The target was the KOW domain-containing protein from Dibbivirus.

Target sequence: MSTVLIKAQNGVTVAVTVGQKIRYMKPGMFNGKFGQIVDITPDGMAVIKFEGVNHNQTLNPENMVAA

Starting minibinder sequence: SLADSIAERNMSPTQRRVFRQAIRIIRREARRARGANRRLLRRVVRILLRARNQARALRRALRLLRRRGDPGLAPVISVLEAMMPIFARDEAND

The predicted pose of the binder on its target:
Amino acid sequence: MSTVLIKAQNGVTVAVTVGQKIRYMKPGMFNGKFGQIVDITPDGMAVIKFEGVNHNQTLNPENMVAA
Amino acid sequence: SLADSIAERNMSPTQRRVFRQAIRIIRREARRARGANRRLLRRVVRILLRARNQARALRRALRLLRRRGDPGLAPVISVLEAMMPIFARDEAND
Repeated sequence: MSTVLIKAQNGVTVAVTVGQKIRYMKPGMFNGKFGQIVDITPDGMAVIKFEGVNHNQTLNPENMVAA
Repeated sequence: SLADSIAERNMSPTQRRVFRQAIRIIRREARRARGANRRLLRRVVRILLRARNQARALRRALRLLRRRGDPGLAPVISVLEAMMPIFARDEAND
């Protein structure tokens, strides 16, 4: 089972798996967007399917908040 | 590299990913910290990297951080608490 650490809304770190809803929180194209973890890479990046975005994005979990 | 540490030899792929992520987070917090907190966070990293039993090492690190009692250590305490369930499953492999 693939697991990665992200922050919850209260700032506490939580362990999550594929299927977790997230909000991306880094300035740029995806800032503030909601998505779902669809895969976790061997090096610990999260593959996200964002609402309204055609292609999955591989992004650093440090920039995500559990939604 | 973090991939070649003694601690990682007996980890599952999931444990290894979470461990590497946690070490990166704690090192970042240590760089941001000052004085006794920085020294303690560096000690926590050493404890985790040298451990053969990760669950025991996590409990030891948590005791040290909680005894310090500084609110600035809360982000690291939460990381270690999130790790505990992941490594407690493999405690029987000691």

All structures and binding effects described here were predicted from computed models, and none was measured.

## Variant 1: Thr14Tyr and Gln21Ile

In the binder's second helix, Thr14 hydrogen-bonded to the backbone of target Met1 and rested on Thr3, while Gln21 lay against target Leu5 and bonded to its backbone. With Thr14Tyr and Gln21Ile, binding was expected to decrease relative to the starting design. No reliable pose emerged. Isoleucine cannot make glutamine's side-chain hydrogen bond, and tyrosine may have crowded the target's N-terminus.

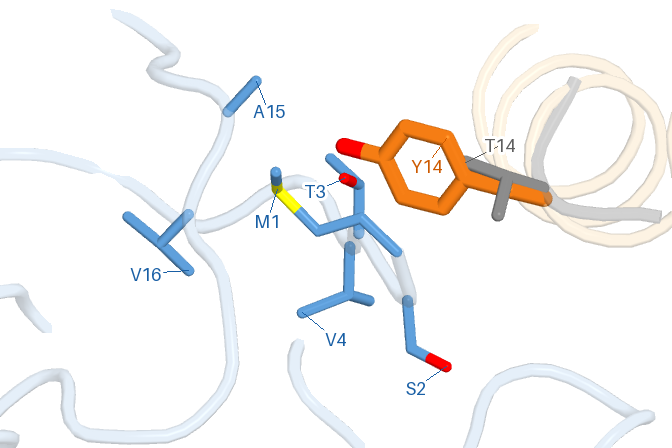
Thr14Tyr overlaid on the earlier pose near target Met1 and Thr3, with the old side chain gray, the new one orange and target residues blue. Here and below, any dashes link polar atoms that lie close in one sampled model; a bond that most other predictions lack is treated as absent in the text.

## Variant 2: Arg17Lys and Ile25Leu

Binder Arg17 rested on target Ile40 and Gly44, and binder Ile25 grazed target Leu5. It seemed that Arg17Lys with Ile25Leu left predicted affinity lower. The binder could not be placed with confidence. Both edits preserve chemical character, which suggests that side-chain shape mattered.

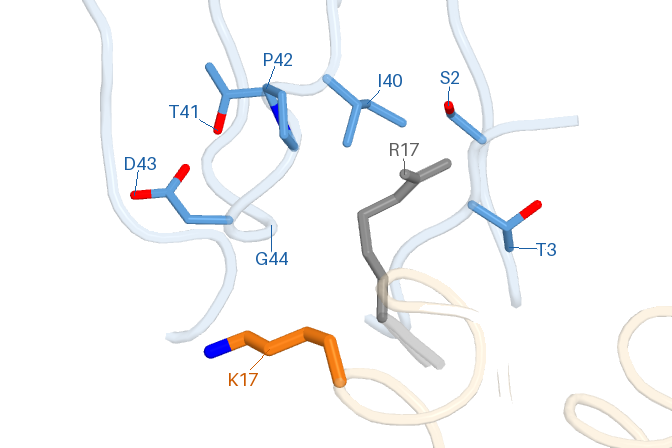
Arg17Lys beside target Ile40 and Gly44.

## Variant 3: Gln21Val and Arg24Met

Gln21Val removed the amide bonded to target Leu5, and Arg24Met replaced a residue without a consistent target partner. The pair probably impaired binding, according to the prediction. The pose was uncertain, and loss of the glutamine's hydrogen bond was again a plausible cause.

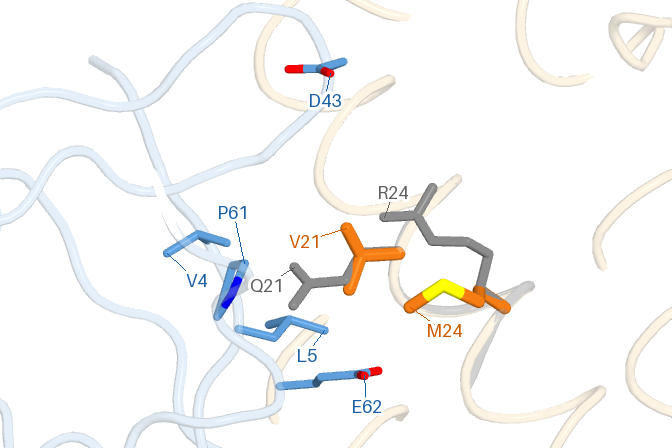
Gln21Val and Arg24Met overlaid on the earlier pose near target Leu5, Asp43 and Glu62.

## Variant 4: Pro75Ala and Ser78Gln

In the binder's fifth helix, Pro75 brushed target Thr13, while Ser78 touched target Val12 and bonded to the Thr13 backbone. Of the starting design and the Pro75Ala/Ser78Gln variant, the better predicted binder was the starting design. No dependable arrangement was found; glutamine may be too long to reproduce serine's close approach to the strand.

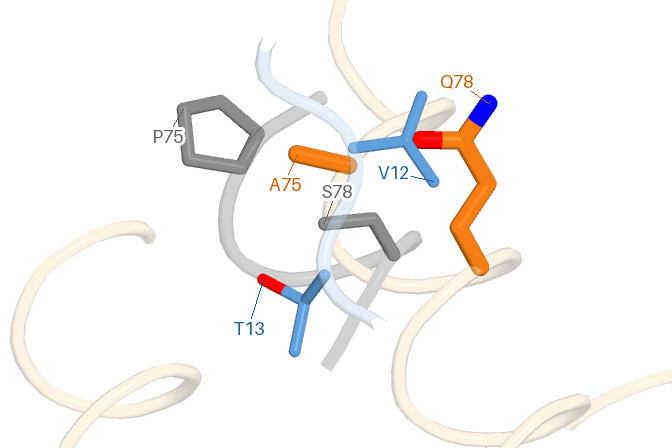
Ser78Gln and Pro75Ala beside target Val12 and Thr13.

## Variant 5: Arg17Pro and Gln54Met

Arg17Pro replaced the arginine lying on target Ile40 and Gly44, and Gln54Met changed a fourth-helix residue without lasting target contact. With these edits, binding was expected to increase greatly, and both were carried forward in the current lead.

Pro17 settled against target Ile40 and Pro42, while Met54 remained unengaged. Binder Thr14 traded its hydrogen bond to target Met1 for packing, and binder Val18 and Arg20 gained contacts with target Val4 and Asp43, respectively. Binder Ser78 and Val79 lost their packing against target Val12 and Thr13. Proline's compact, nonpolar ring plausibly fitted the Ile40 patch better than a flexible, charged chain. Its location makes it the likelier contributor, although the edits were never separated.

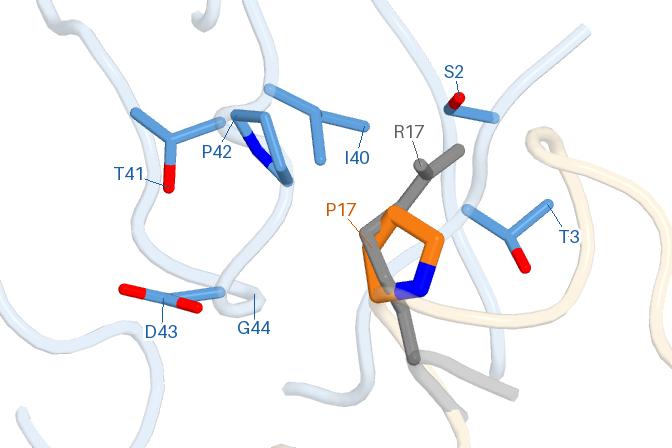
Arg17Pro beside target Ile40, Pro42 and Gly44.

## Variant 6: Ser12Pro and Arg20Val

Binder Ser12 lay in a loop with no regular target partner, whereas Arg20 leaned on target Asp43 and formed a salt bridge with it. Ser12Pro with Arg20Val appeared to leave predicted affinity higher, and this variant became the current lead.

Val20 still touched Asp43, and binder Pro17 added target Thr41, although binder Gln21 lost contact with target Val4 and binder Ser78 lost a hydrogen bond to target Thr13. Pro12 made no steady contact but may have stiffened the loop before the second helix. Exposed salt bridges often contribute little, which could explain why this one was dispensable.

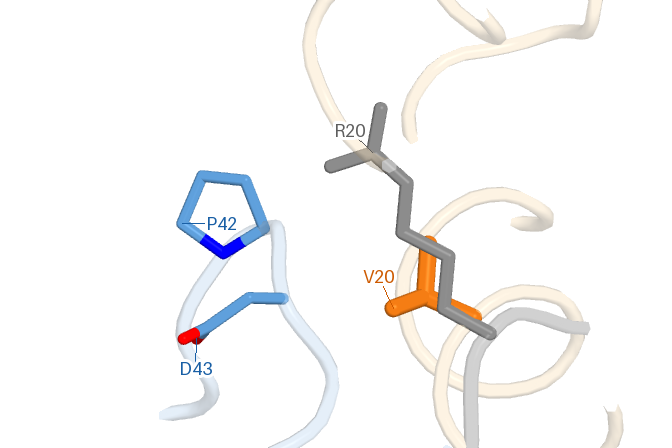
Arg20Val beside target Pro42 and Asp43.

## Variant 7: Pro17Phe and Gln21Met

Binder Pro17 now covered target Ile40, Thr41 and Pro42, and binder Gln21 touched target Pro61 as well as bonding to Leu5. Pro17Phe with Gln21Met was predicted to impair binding severely. No trustworthy pose resulted. Phenylalanine may have been too bulky, and methionine lacks the hydrogen-bonding amide.

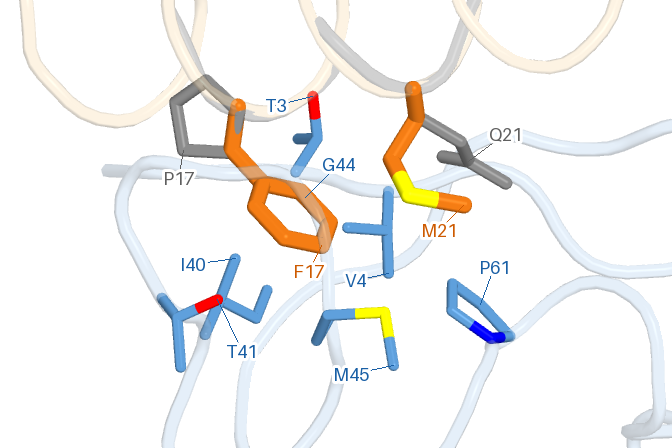
Pro17Phe and Gln21Met overlaid on the earlier pose near target Ile40, Thr41 and Pro61.

## Variant 8: Val18Gln and Gln21His

Binder Val18 shared a backbone-to-backbone hydrogen bond with target Thr3 and, like Gln21, lay against target Leu5. Between the current lead and the Val18Gln/Gln21His variant, the lead was by far the better predicted binder. The variant's placement was unresolved. A polar residue at position 18 may suit the leucine poorly, and histidine may not match glutamine's bonding geometry.

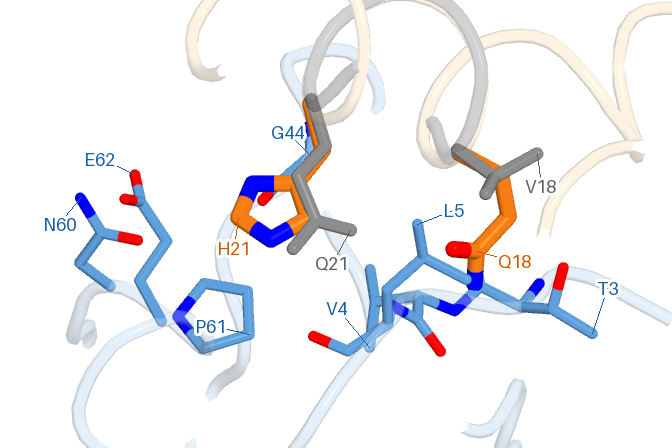
Val18Gln and Gln21His overlaid on the earlier pose near target Thr3, Leu5 and Pro61.

## Variant 9: Pro13Lys and Pro17Val

Binder Pro13 only skimmed target Ser2, while Pro17 sat on target Ile40 through Pro42. With Pro13Lys and Pro17Val, binding was expected to fall far below that of the current lead. Lys13 found no stable partner, and Val17 touched target Gly44 instead. Despite small gains elsewhere, binder Val20 lost its packing and Arg24 its hydrogen bond with target Asp43, suggesting that the helix sat differently against this loop.

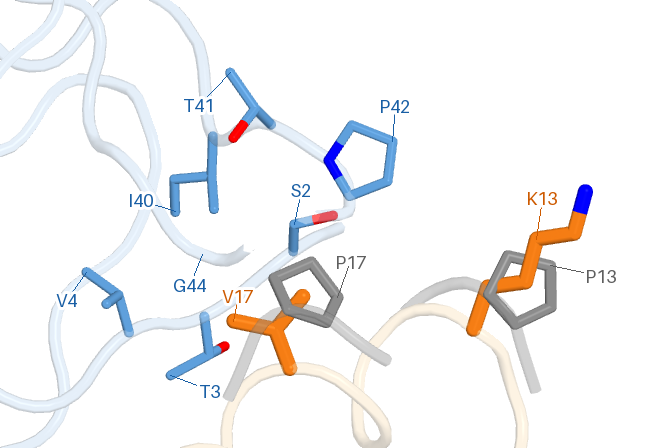
Pro17Val and Pro13Lys near target Ser2, Ile40 and Gly44.

## Variant 10: Val79Gln and Ile86Gln

In the binder's fifth helix, Val79 contacted target Leu5 and Ile86 contacted target Ala15. It seemed that Val79Gln with Ile86Gln left predicted affinity much lower. The model gave no settled complex, perhaps because polar amides are costly to bury against these nonpolar side chains.

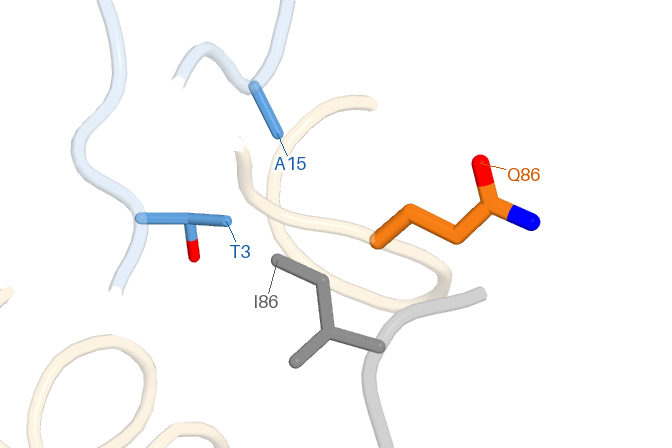
Ile86Gln overlaid on the earlier pose near target Thr3 and Ala15.

## Variant 11: Arg24Ala and Ala82Lys

Binder Arg24 bonded to the backbones of target Asp43 and Gly44 and formed a salt bridge with Glu62; binder Ala82 rested on target Thr13. Arg24Ala with Ala82Lys probably weakened binding greatly, as modelled. No reliable binding mode appeared. Alanine cannot supply arginine's polar network, and lysine may not fit where a methyl group had sat.

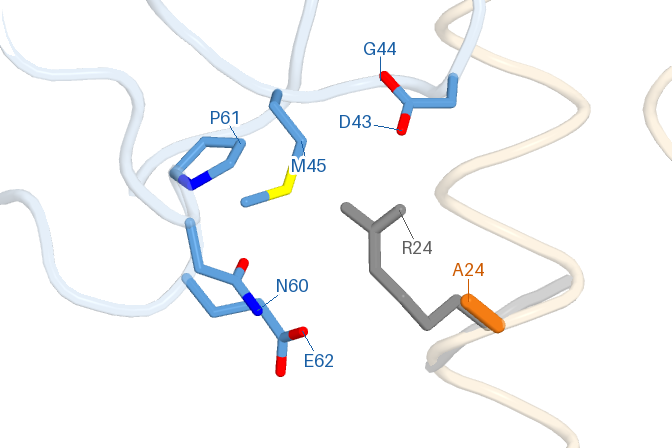
Arg24Ala overlaid on the earlier pose near target Asp43, Gly44 and Glu62.

## Variant 12: Pro17Lys and Ile25Leu

Pro17Lys replaced the ring on the target's Ile40 patch, and Ile25Leu altered a residue now resting against target Glu62. Of this variant and the current lead, the much stronger predicted binder was the lead. The pose was uncertain, as it had been with Lys17 and Leu25 earlier. A long, charged chain may suit the patch poorly, though leucine could share responsibility.

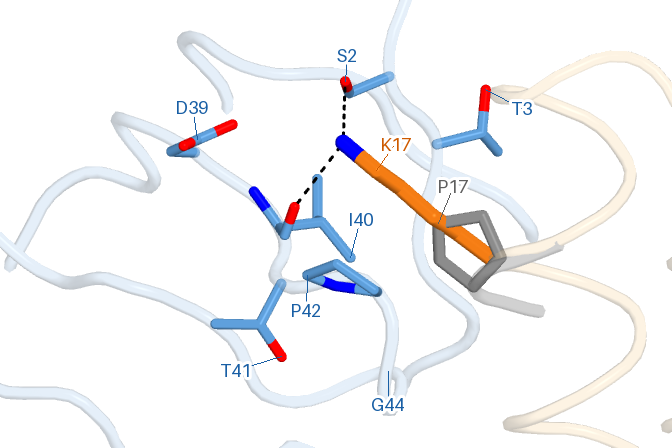
Pro17Lys beside target Ile40, Thr41 and Pro42.

## Variant 13: Thr14Asn and Val20Pro

Binder Thr14 touched target Met1, and binder Val20 touched target Asp43. With Thr14Asn and Val20Pro, binding was expected to decrease sharply relative to the current lead. Asn14 disengaged, while Pro20 retained Asp43. Binder Pro17 lost target Thr41, and binder Arg24 and Ile25 lost target Glu62, although Ser78 gained bonds to target Thr13. Another proline, deeper within the helix, may have distorted it.

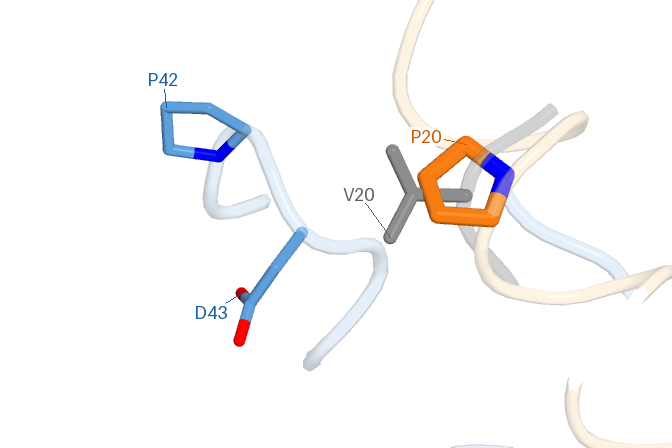
Val20Pro beside target Pro42 and Asp43.

## Variant 14: Pro17Glu and Ile25Leu

Pro17Glu changed the residue lying across target Ile40 to Pro42, and Ile25Leu the one against target Glu62. Together they appeared to leave computed affinity far lower. The binder had no well-defined position. Glutamate may be unfavorable on a largely nonpolar patch near target Asp43, but its effect was confounded with that of Ile25Leu.

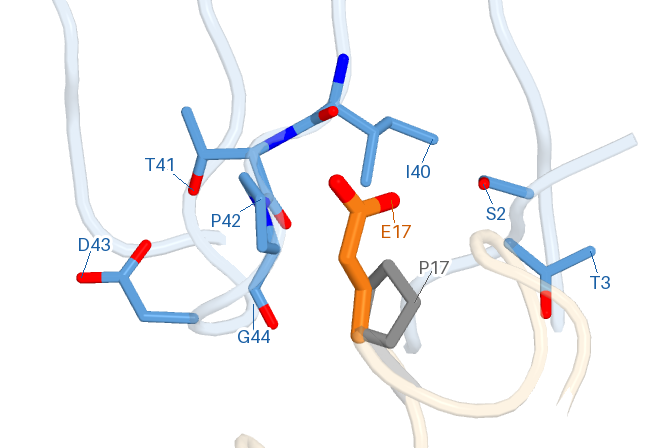
Pro17Glu overlaid on the earlier pose near target Ile40, Pro42 and Asp43.

## Variant 15: Thr14Ala and Val18Ala

Thr14Ala and Val18Ala shortened the side chains touching target Met1 and Leu5, respectively. The prediction was that they probably impaired binding. Both alanines kept those contacts, and the backbone bond to target Thr3 survived. Binder Ser78 gained bonds to target Thr13, but Arg24 lost its salt bridge to target Glu62 and Val79 left target Leu5. Smaller side chains may have filled the interface less snugly.

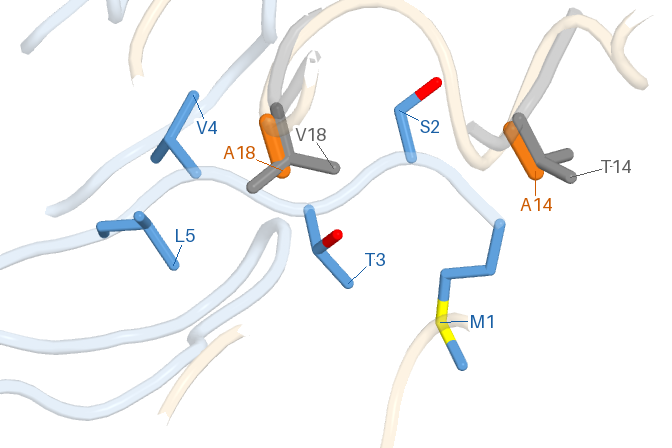
Val18Ala and Thr14Ala beside target Met1, Thr3 and Leu5.

## Variant 16: Pro17Ser and Gln21Ile

Pro17Ser replaced the ring contacting target Ile40 to Pro42, and Gln21Ile the amide bonded to target Leu5. Of the two designs, the current lead was predicted to bind far better. The variant could not be docked convincingly. Serine offers little nonpolar surface and isoleucine no side-chain hydrogen bond, so two anchors may have weakened together.

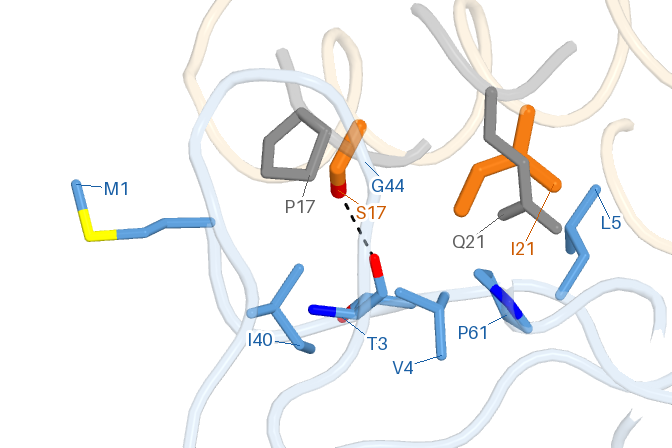
Gln21Ile and Pro17Ser near target Leu5, Ile40 and Pro61.

## Variant 17: Gln21Glu and Arg24Phe

Binder Gln21 bonded to target Leu5, while Arg24 linked target Asp43, Gly44 and Glu62. With Gln21Glu and Arg24Phe, binding was expected to drop steeply. No credible pose was obtained. Both edits remove hydrogen-bond donors, and the more negative surface was presumably ill suited to the target's nearby acidic residues.

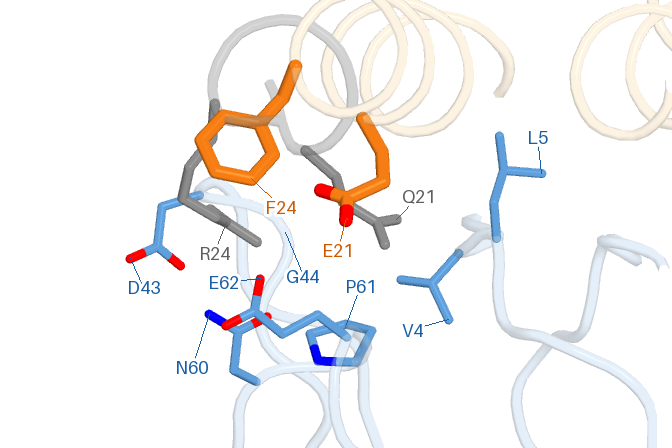
Gln21Glu and Arg24Phe overlaid on the earlier pose near target Leu5, Asp43 and Glu62.

## Variant 18: Pro13Gln and Val18Ala

Binder Pro13 grazed target Ser2, and binder Val18 engaged target Thr3 and Leu5. Pro13Gln with Val18Ala seemed to leave predicted affinity lower. Gln13 still grazed Ser2 and Ala18 kept the backbone bond, but neither Ala18 nor binder Val79 reached Leu5. Thinner packing there may explain the decline, along with loss of the salt bridge between binder Arg24 and target Glu62.

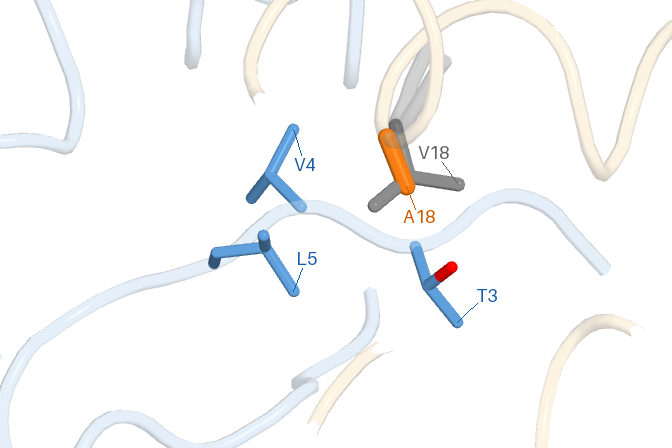
Val18Ala beside target Thr3, Val4 and Leu5.

## Variant 19: Thr14Val and Val18Gly

Thr14Val altered the residue against target Met1, and Val18Gly removed the side chain against target Leu5. The pair was predicted to impair binding greatly. Val14 had no steady contact, Gly18 kept only the backbone bond to target Thr3, and binder Val79 again lost Leu5. Glycine offers no side-chain packing and destabilizes helices, which may explain a larger decline than in the alanine variants, though Thr14Val could also have contributed.

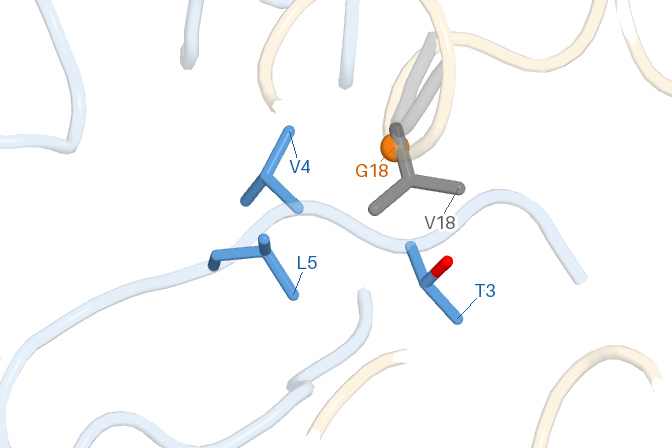
Val18Gly beside target Thr3, Val4 and Leu5.

## The resulting design and the target's preferences

The best design overall was variant 6, carrying Ser12Pro, Arg17Pro, Arg20Val and Gln54Met. It had a confidently modelled interface and was predicted to bind far better than the starting design.

Final sequence: SLADSIAERNMPPTQRPVFVQAIRIIRREARRARGANRRLLRRVVRILLRARNMARALRRALRLLRRRGDPGLAPVISVLEAMMPIFARDEAND

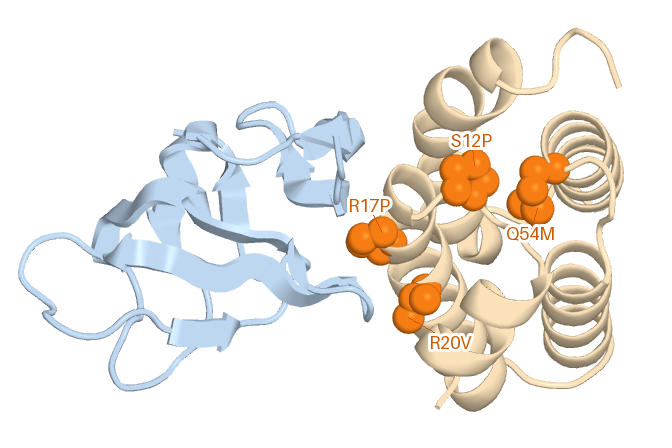
The final complex, with the target pale blue, the binder pale orange and side chains that differ from the start shown as orange spheres.

The predictions favored an interface carried mainly by the binder's second helix: proline at 17 against target Ile40 to Pro42, valine at 18 against target Leu5, and glutamine at 21 bonded to the Leu5 backbone. Binder Arg24 and Arg28 paired with target Glu62, while binder Thr14, Val20 and Ile25 touched target Met1, Asp43 and Glu62, respectively. In the fifth helix, the favored design placed nonpolar Val79, Ala82 and Ile86 against target Leu5, Thr13 and Ala15.

The predictions disfavored variants that replaced binder Pro17, Gln21 or Arg24, made position 18 smaller or polar, put proline at 20, or added long polar side chains to the fifth helix's contact face. Because every variant carried two edits, these preferences for individual positions remain inferences.